# Mutating an antibody Fv against a Jeotgalicoccus DUF3298 protein

## The starting design

The starting design was an antibody Fv set against a DUF3298 domain-containing protein from Jeotgalicoccus, possibly a single domain of it. All structures and binding effects described here were computed rather than measured.

Target: MIFANGDKVITYQDDASVIKNIKAQYDQEALKVNNPYIGEVAFTKNTVSFYYDPVEVMENENTIEPANYIISIVEPMLDSVSEGK

Starting Fv: VH: EVQLVESGGGLVQPGGSLRLSCAASGFTISDSTMHWVRQAPGKGLEWVASIYDAYGYTYYADSVKGRFTISADTSKNTAYLQMNSLRAEDTAVYYCARETVVPGRSGDGSGGYWGQGTLVTVSS VL: DIQMTQSPSSLSASVGDRVTITCRASQSIYKLLAWYQQKPGKAPKLLIYSATSLQSGVPSRFSGSRSGTDFTLTISSLQPEDFATYYCQQGLSLPYTFGQGTKVEIK

Co-folded model of the target and the binder:
Amino acid sequence: MIFANGDKVITYQDDASVIKNIKAQYDQEALKVNNPYIGEVAFTKNTVSFYYDPVEVMENENTIEPANYIISIVEPMLDSVSEGK
Amino acid sequence: EVQLVESGGGLVQPGGSLRLSCAASGFTISDSTMHWVRQAPGKGLEWVASIYDAYGYTYYADSVKGRFTISADTSKNTAYLQMNSLRAEDTAVYYCARETVVPGRSGDGSGGYWGQGTLVTVSS
Amino acid sequence: DIQMTQSPSSLSASVGDRVTITCRASQSIYKLLAWYQQKPGKAPKLLIYSATSLQSGVPSRFSGSRSGTDFTLTISSLQPEDFATYYCQQGLSLPYTFGQGTKVEIK
Repeated sequence: MIFANGDKVITYQDDASVIKNIKAQYDQEALKVNNPYIGEVAFTKNTVSFYYDPVEVMENENTIEPANYIISIVEPMLDSVSEGK
Repeated sequence: EVQLVESGGGLVQPGGSLRLSCAASGFTISDSTMHWVRQAPGKGLEWVASIYDAYGYTYYADSVKGRFTISADTSKNTAYLQMNSLRAEDTAVYYCARETVVPGRSGDGSGGYWGQGTLVTVSS
Repeated sequence: DIQMTQSPSSLSASVGDRVTITCRASQSIYKLLAWYQQKPGKAPKLLIYSATSLQSGVPSRFSGSRSGTDFTLTISSLQPEDFATYYCQQGLSLPYTFGQGTKVEIK
């Protein structure tokens, strides 16, 4: 499940095993979160959270819903990890 | 409970002005994106304007740019649409809506709130 | 601008029929697609958000699906209260655009 967690964070929630796999790929730099709007990436047991700058998104990406833009970037990346397991 | 109530519609001559109001309850209007969407009689839905008041951003459809102004008053928890230089093609029911509903902003899937609409008729 | 091409523009169906309505986006919008139901004289009502997620309080006979830029709303067994006009909307970028609508009428 992916959602806007306030106005500066996109959170993906799943089973701990899925999150552990995502973290392993992130730590090995196999999961490349290389976007100028996304800063910190934080993990809990059941979540990964992407911190972003909503002002920079709205200034540059023709949107007033910056969370939607960030979801458009991270969801395909997370889908590829889930499919690959 | 989230609720949106529009008001201020009516009959106006071409070139005239109206101000629509969207009174919100159940959330703080400045913390959300707010939208005006209109529907001409027997026609589909057309996005008109949006505001993200906490960040000071406003956006307008090309068809209304320069004539309409969206604003918010946090003390009254109300969004407004000031409509100037009205034309016959602006005749529509005007809805206010909280957030575009894809996906929800709160993490509980609670986007997609619309008011009941207010009719604006622009006629000689 | 992202164009949403909705089809059909109208259809006639009987109670109990399976109804399928499609929207095609002119470019990728990922899952940022909503489906609305609108009855005469009423505001649109959200049915599906994020292409496939059922809004709270919406009957389970409604479902959404996505294949690339093609999105489908399905009503598995049409009920009398489902005769309405249906719209899709993209939420990726301004201007936030709607499909032209699909009127579902009683046969």

Numbering runs sequentially along each chain rather than following an antibody scheme. Binder residues are marked heavy or light; all others belong to the target.

The Fv straddled a target loop, N62 to E65, and its flanking helices. Heavy T33, S50, Y52, Y57 and Y59 gathered around I64, while heavy Y55 reached D7, P54, V55 and M58. Heavy T33 and H35 hydrogen-bonded to E65. Light L94 and Y96 lined the loop, light G91 and L32 met N68, light Y30 rested on S72 and P76, and light K31 formed a salt bridge with E75.

Each round was compared with the reference, the best design up to that point.

## Round 1: heavy P103Y + G107M

Both mutations lay in CDR-H3, where heavy P103 grazed I71 and heavy G107 had no steady contact. The predicted effect was inconsequential, and the starting design remained the reference. The tyrosine only brushed N68, while the methionine packed on F3, apparently with little net benefit.

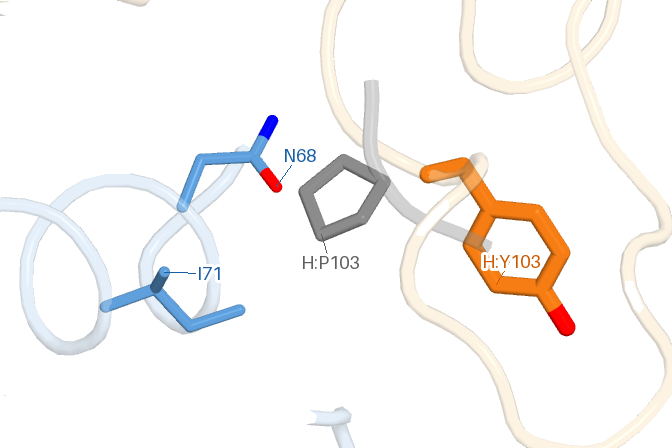
Heavy P103Y near N68 and I71, with the old side chain gray, the new one orange and target residues blue. These views use one predicted model apiece and draw its polar contacts as dashes; the text counts only contacts that most of the models share.

## Round 2: heavy D31E + Y57F

Heavy D31, in CDR-H1, made no steady contact. Heavy Y57, in CDR-H2, packed on M58, E59 and I64 and hydrogen-bonded to E59.

Predicted engagement with the target intensified, and this variant became the reference. Heavy E31 still had no partner. Phenylalanine gave up the hydrogen bond but kept the packing and added V55, while heavy T33 switched its bond from E65 to the I64 backbone. A nonpolar ring plausibly suits this largely hydrophobic patch, although neither mutation was tested alone.

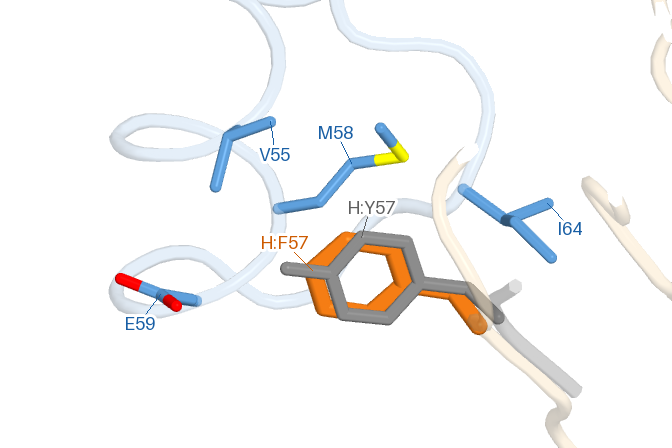
Heavy Y57F beside V55, M58, E59 and I64.

## Round 3: heavy T33A + Y59V

Heavy T33, in CDR-H1, packed on I64 and E65 and bonded to the I64 backbone. Heavy Y59, in CDR-H2, packed on I64 and bonded to the M58 backbone.

Following these mutations, the Fv was predicted to bind more tightly, and both were carried forward. Alanine touched E65, valine stayed on I64, and heavy Y52 gained P66. Both hydrogen bonds disappeared, as did one from heavy T100 to E65. Smaller side chains may have let the target loop settle better, but their separate contributions are unknown.

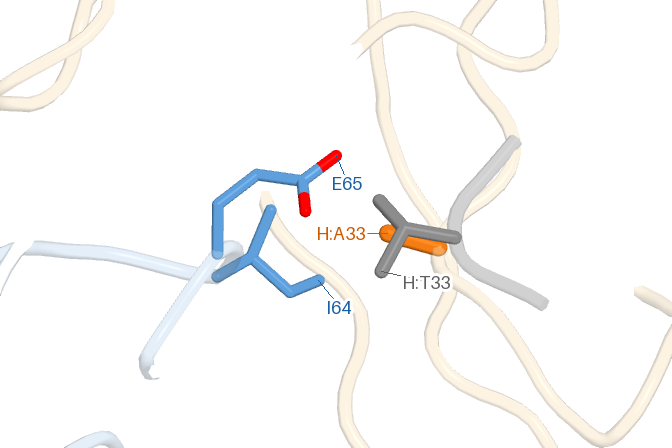
Heavy T33A next to I64 and E65.

## Round 4: heavy E99L

Heavy E99, at the base of CDR-H3, barely reached E65. Its replacement with leucine improved predicted binding, giving a new reference. Leucine made equally little contact, so added packing on the target does not explain the gain. A likely reason is that removing a negative charge near E65 relieved repulsion.

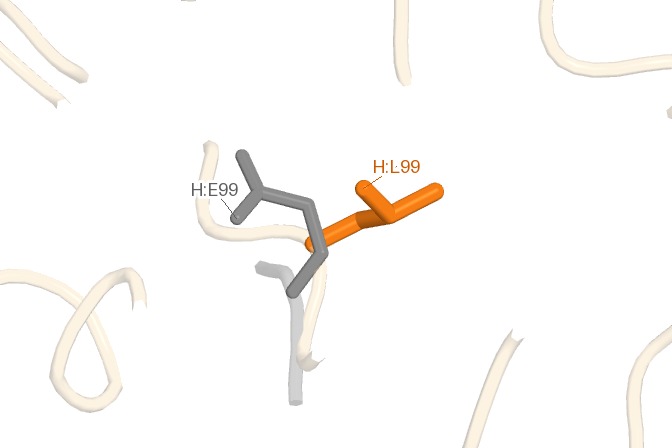
Heavy E99L, with no target residue close enough to be drawn.

## Round 5: heavy H35D + light Y96S

Heavy H35, in CDR-H1, bonded to and packed on E65. Light Y96, in CDR-L3, bonded to T63 and the backbone of I64 and E65, and also packed on the latter two.

With these mutations introduced, the modelled complex was far weaker, and they were discarded. Neither new residue held a steady contact, and heavy F57 and V59 lost I64, despite some new CDR-H3 contacts. Serine was probably too short to reach the loop, and aspartate may have repelled E65.

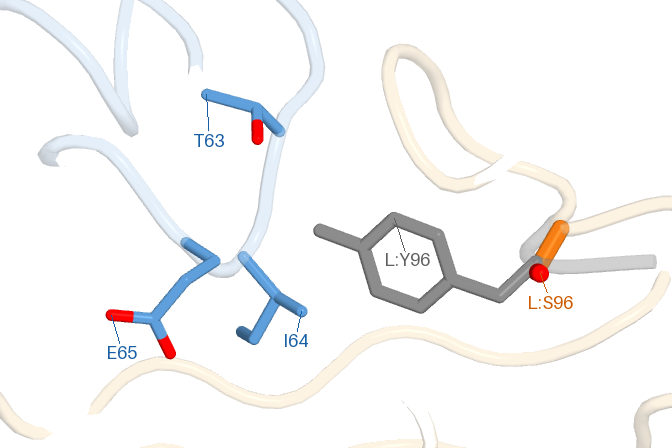
Light Y96S beside T63, I64 and E65.

## Round 6: light S53R

Light S53, in CDR-L2, had no steady target contact. The arginine variant was predicted to bind much like the reference and was not adopted. The longer side chain only grazed M1, suggesting that this position was too peripheral to contribute.

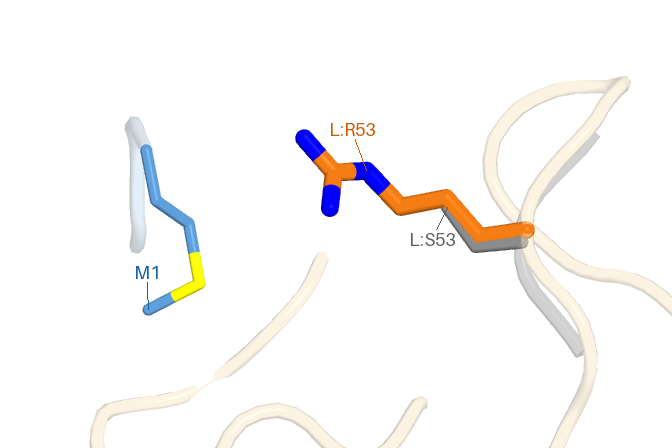
Light S53R near M1.

## Round 7: heavy G104S + R105Y

In CDR-H3, heavy G104 skimmed F3 and A4, while heavy R105 packed on F3 and formed a backbone-to-backbone hydrogen bond with A4.

The computed verdict was neutral, leaving the reference unchanged. Serine remained marginal; tyrosine kept the arginine's contacts and added N5. Backbone pairing with a strand can survive many side-chain changes, which may explain the tolerance.

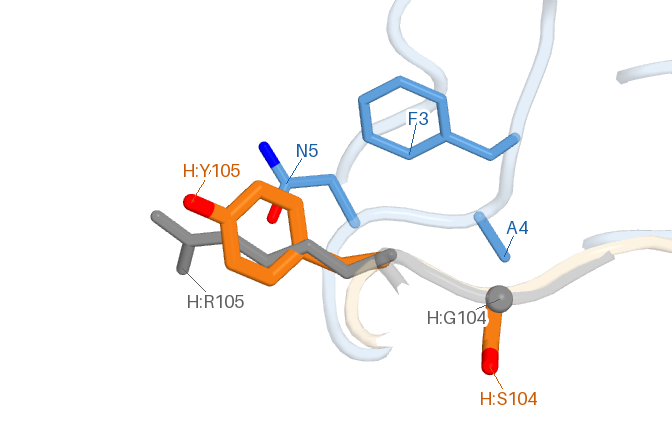
Heavy G104S + R105Y alongside F3, A4 and N5.

## Round 8: heavy V102I + R105Y

Heavy V102, in CDR-H3, packed on N68 and I71, and heavy R105 lay against F3 and A4. Predicted engagement held steady, so the reference stood. Isoleucine additionally reached A67, and tyrosine again preserved the F3 packing and A4 backbone bond. The variant seemed largely to reproduce the existing fit.

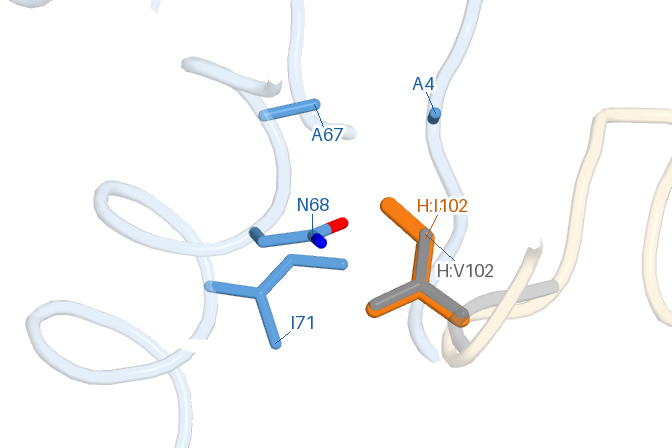
Heavy V102I among A4, A67, N68 and I71.

## Round 9: heavy Y52L + light Y96N

Heavy Y52, in CDR-H2, packed on M58, I64 and P66, while light Y96 held the loop from T63 to E65.

After these substitutions, the Fv was expected to bind less tightly, and they were dropped. Leucine lost P66, and asparagine made no steady contact. Packing by heavy H35 on E65 and heavy V59 on I64 also disappeared. As in round 5, a shorter residue at light 96 apparently could not reach the loop, though heavy Y52L may share the blame.

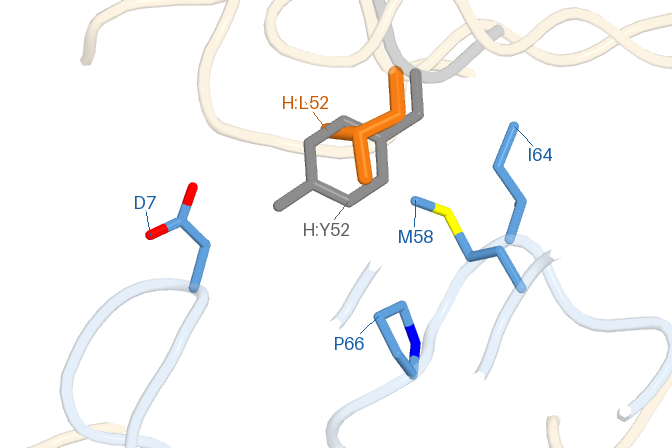
Heavy Y52L with D7, M58, I64 and P66.

## Round 10: heavy V102I

Here heavy V102, resting on N68 and I71, was mutated alone. This made essentially no difference to predicted binding, and valine was retained. Isoleucine again added A67, showing that an extra contact need not bring a computed gain.

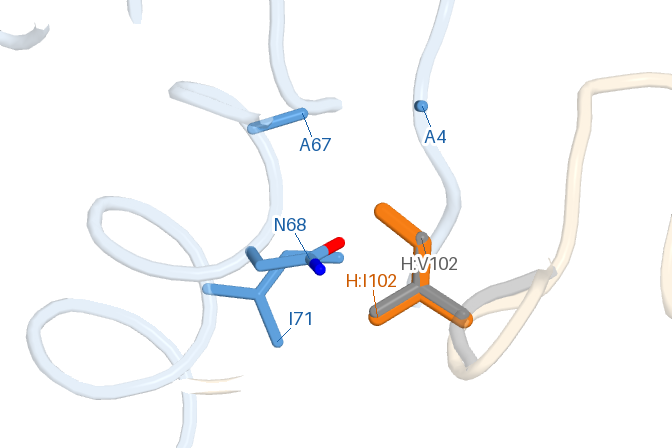
Heavy V102I near A4, A67, N68 and I71.

## Round 11: heavy Y55Q + F57W

Heavy Y55, in CDR-H2, hydrogen-bonded to D7 and packed on D7, K8, P54, V55 and M58. Nearby, heavy F57 covered V55, M58, E59 and I64.

With both replaced, the modelled complex was weaker, and the reference was kept. Glutamine preserved the D7 bond but packed only on M58, and tryptophan lost V55 despite its larger ring. Poorer coverage of the helix probably accounted for the decline.

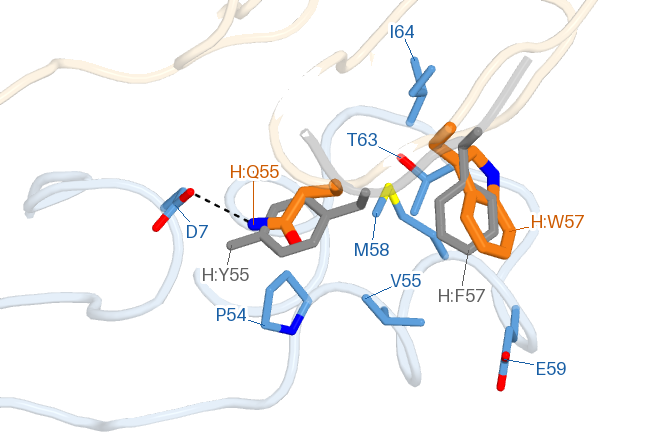
Heavy Y55Q + F57W against D7, P54, V55, M58, E59, T63 and I64.

## Round 12: heavy P103D + light K31L

In the current reference, heavy P103 packed on F3 and paired backbones with A4. Light K31, in CDR-L1, formed its salt bridge with E75.

This variant was predicted to bind more loosely and was set aside. Aspartate kept the proline's contacts. Leucine packed on I71 and E75, and light R66 took over the salt bridge, but light Y30 lost E75 and heavy V102 lost N68. Disturbance along this helix may have been the cost, although the aspartate cannot be ruled out.

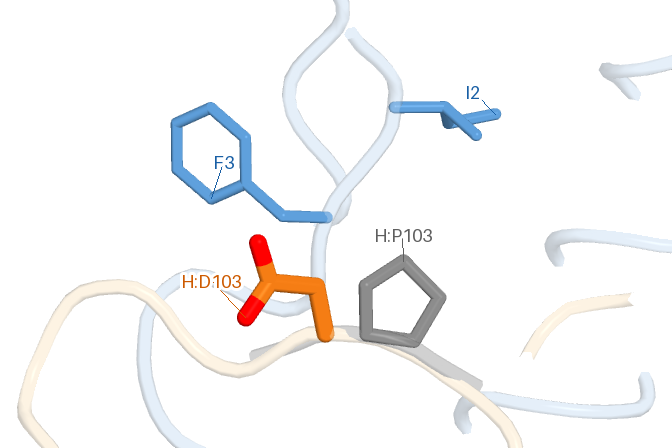
Heavy P103D beside I2 and F3.

## Round 13: light K31R + L94V

Light K31 paired with E75. Light L94, in CDR-L3, packed on N62 and T63 and bonded to N62 through its backbone.

The pair was computed to be detrimental and was not kept. Arginine preserved the salt bridge and added packing on E75, while valine retained the leucine's contacts, so the direct contacts do not explain the result. As in round 12, however, light Y30 lost E75 and heavy V102 lost N68, hinting that lysine fitted its surroundings better.

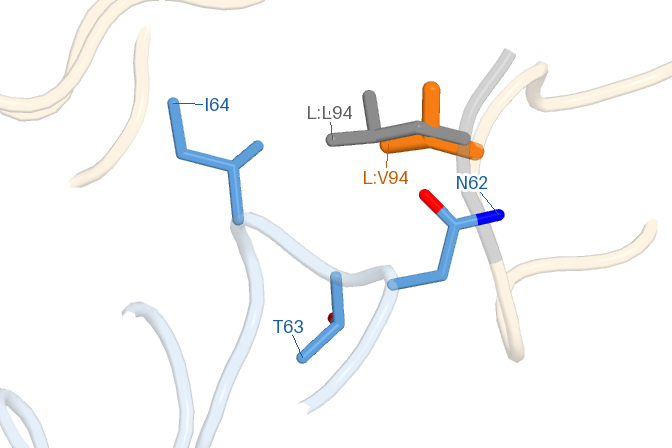
Light L94V next to N62, T63 and I64.

## Round 14: heavy Y55R + light Y30L

Heavy Y55 spanned D7, K8 and the helix from P54 to M58. Light Y30, in CDR-L1, packed on S72, E75 and P76 and hydrogen-bonded to E75.

Predicted engagement faded sharply, and the reference stayed. Arginine formed a salt bridge with D7 but sat near the like-charged K8 and lost P54. Leucine merely brushed Y69 and S72. Light K31 lost E75 and light G91 lost N68, and new bonds from heavy Y52 and T100 did not compensate. Removing both rings probably loosened both flanks of the interface.

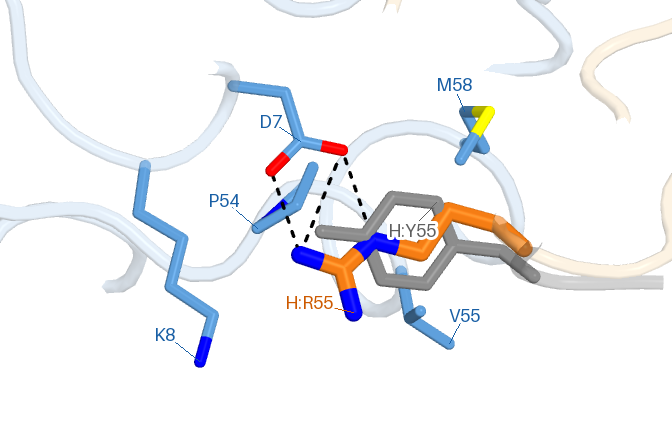
Heavy Y55R among D7, K8, P54, V55 and M58.

## Round 15: heavy S50N + V102L

Heavy S50, in CDR-H2, packed on I64, and heavy V102 on N68 and I71. Following these mutations, the Fv was predicted to bind far less tightly, and it was rejected. No reliable binding pose emerged, so new contacts could not be assigned. Asparagine may have crowded I64, or leucine's different branching may have fitted poorly where isoleucine had been tolerated.

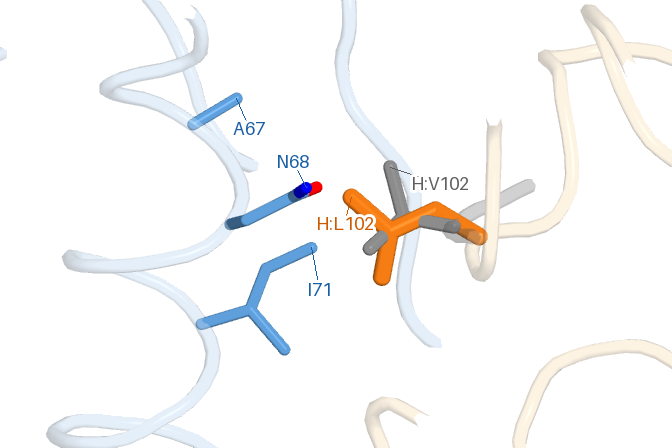
Heavy V102L with A67, N68 and I71.

## Round 16: heavy S50D + I51P

Heavy S50 lay against I64, which its CDR-H2 neighbor, heavy I51, scarcely touched. These mutations severely impaired predicted binding and were discarded. Again, the complex could not be modelled with confidence. Aspartate would put a larger, charged group against a hydrophobic side chain, and proline could distort the antibody's strand; either might be responsible.

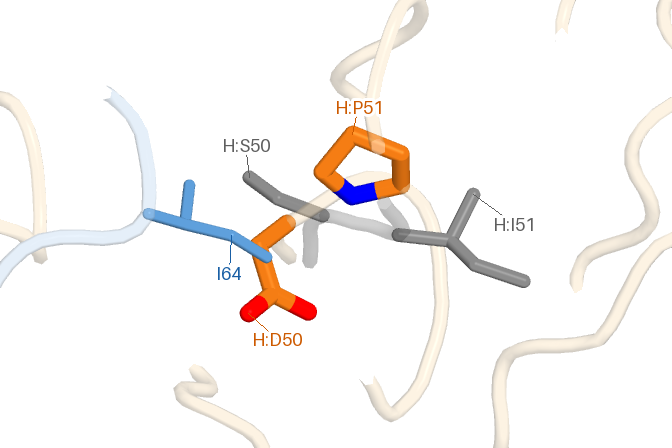
Heavy S50D + I51P near I64, with the variant laid onto the earlier design's pose.

## Round 17: heavy F57G

Heavy F57 packed across V55, M58, E59 and I64. With glycine introduced, the modelled complex was weaker, so phenylalanine stayed. Glycine barely reached I64, and light Y30 also lost E75. This single mutation suggests that the ring's packing mattered, although added backbone flexibility could also have contributed.

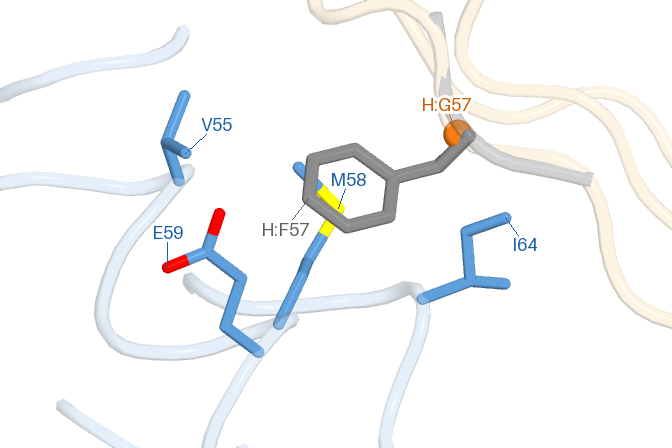
Heavy F57G facing V55, M58, E59 and I64.

## The final design

The best design was the reference established in round 4, carrying heavy D31E + T33A + Y57F + Y59V + E99L and an unchanged light chain. It was predicted to bind far better than the start, with a confidently modelled interface.

Final Fv: VH: EVQLVESGGGLVQPGGSLRLSCAASGFTISESAMHWVRQAPGKGLEWVASIYDAYGFTVYADSVKGRFTISADTSKNTAYLQMNSLRAEDTAVYYCARLTVVPGRSGDGSGGYWGQGTLVTVSS VL: DIQMTQSPSSLSASVGDRVTITCRASQSIYKLLAWYQQKPGKAPKLLIYSATSLQSGVPSRFSGSRSGTDFTLTISSLQPEDFATYYCQQGLSLPYTFGQGTKVEIK

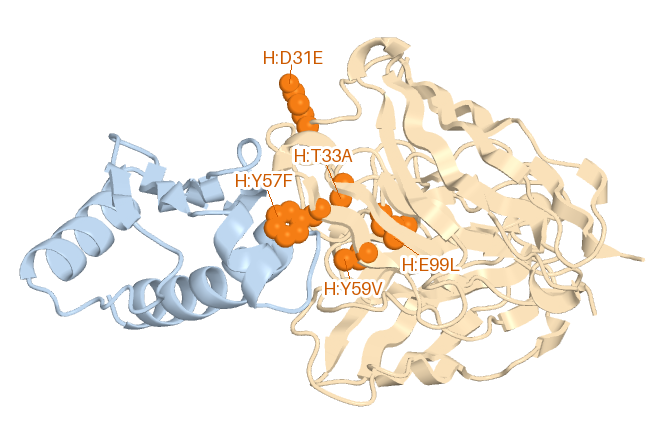
The whole final complex, with the target pale blue, the binder pale orange and side chains that differ from the start as orange spheres.

## What this target wants from a binder

The predictions favor nonpolar coverage of V55, M58 and I64. Phenylalanine at heavy 57 served this patch, flanked by tyrosines at heavy 52 and 55, with compact residues at heavy 33, 50 and 59. Around E65, they favor hydrogen bonds from heavy H35 and light Y96, and uncharged leucine over glutamate at heavy 99.

Along the helix from N68 to P76, the favored set was valine or isoleucine at heavy 102, tyrosine at light 30 and lysine at light 31. Backbone bonds from light G91, light L94 and CDR-H3 completed the interface. Heavy 104, 105 and 107 and light 53 tolerated the changes tried without predicted gain.

The predictions argue against acidic residues near E65 and against stripping away the ring at heavy 57. They also caution against replacing the tyrosines at heavy 52 and 55 and light 30 and 96, enlarging heavy S50 or placing proline beside it, though that evidence came only from paired mutations.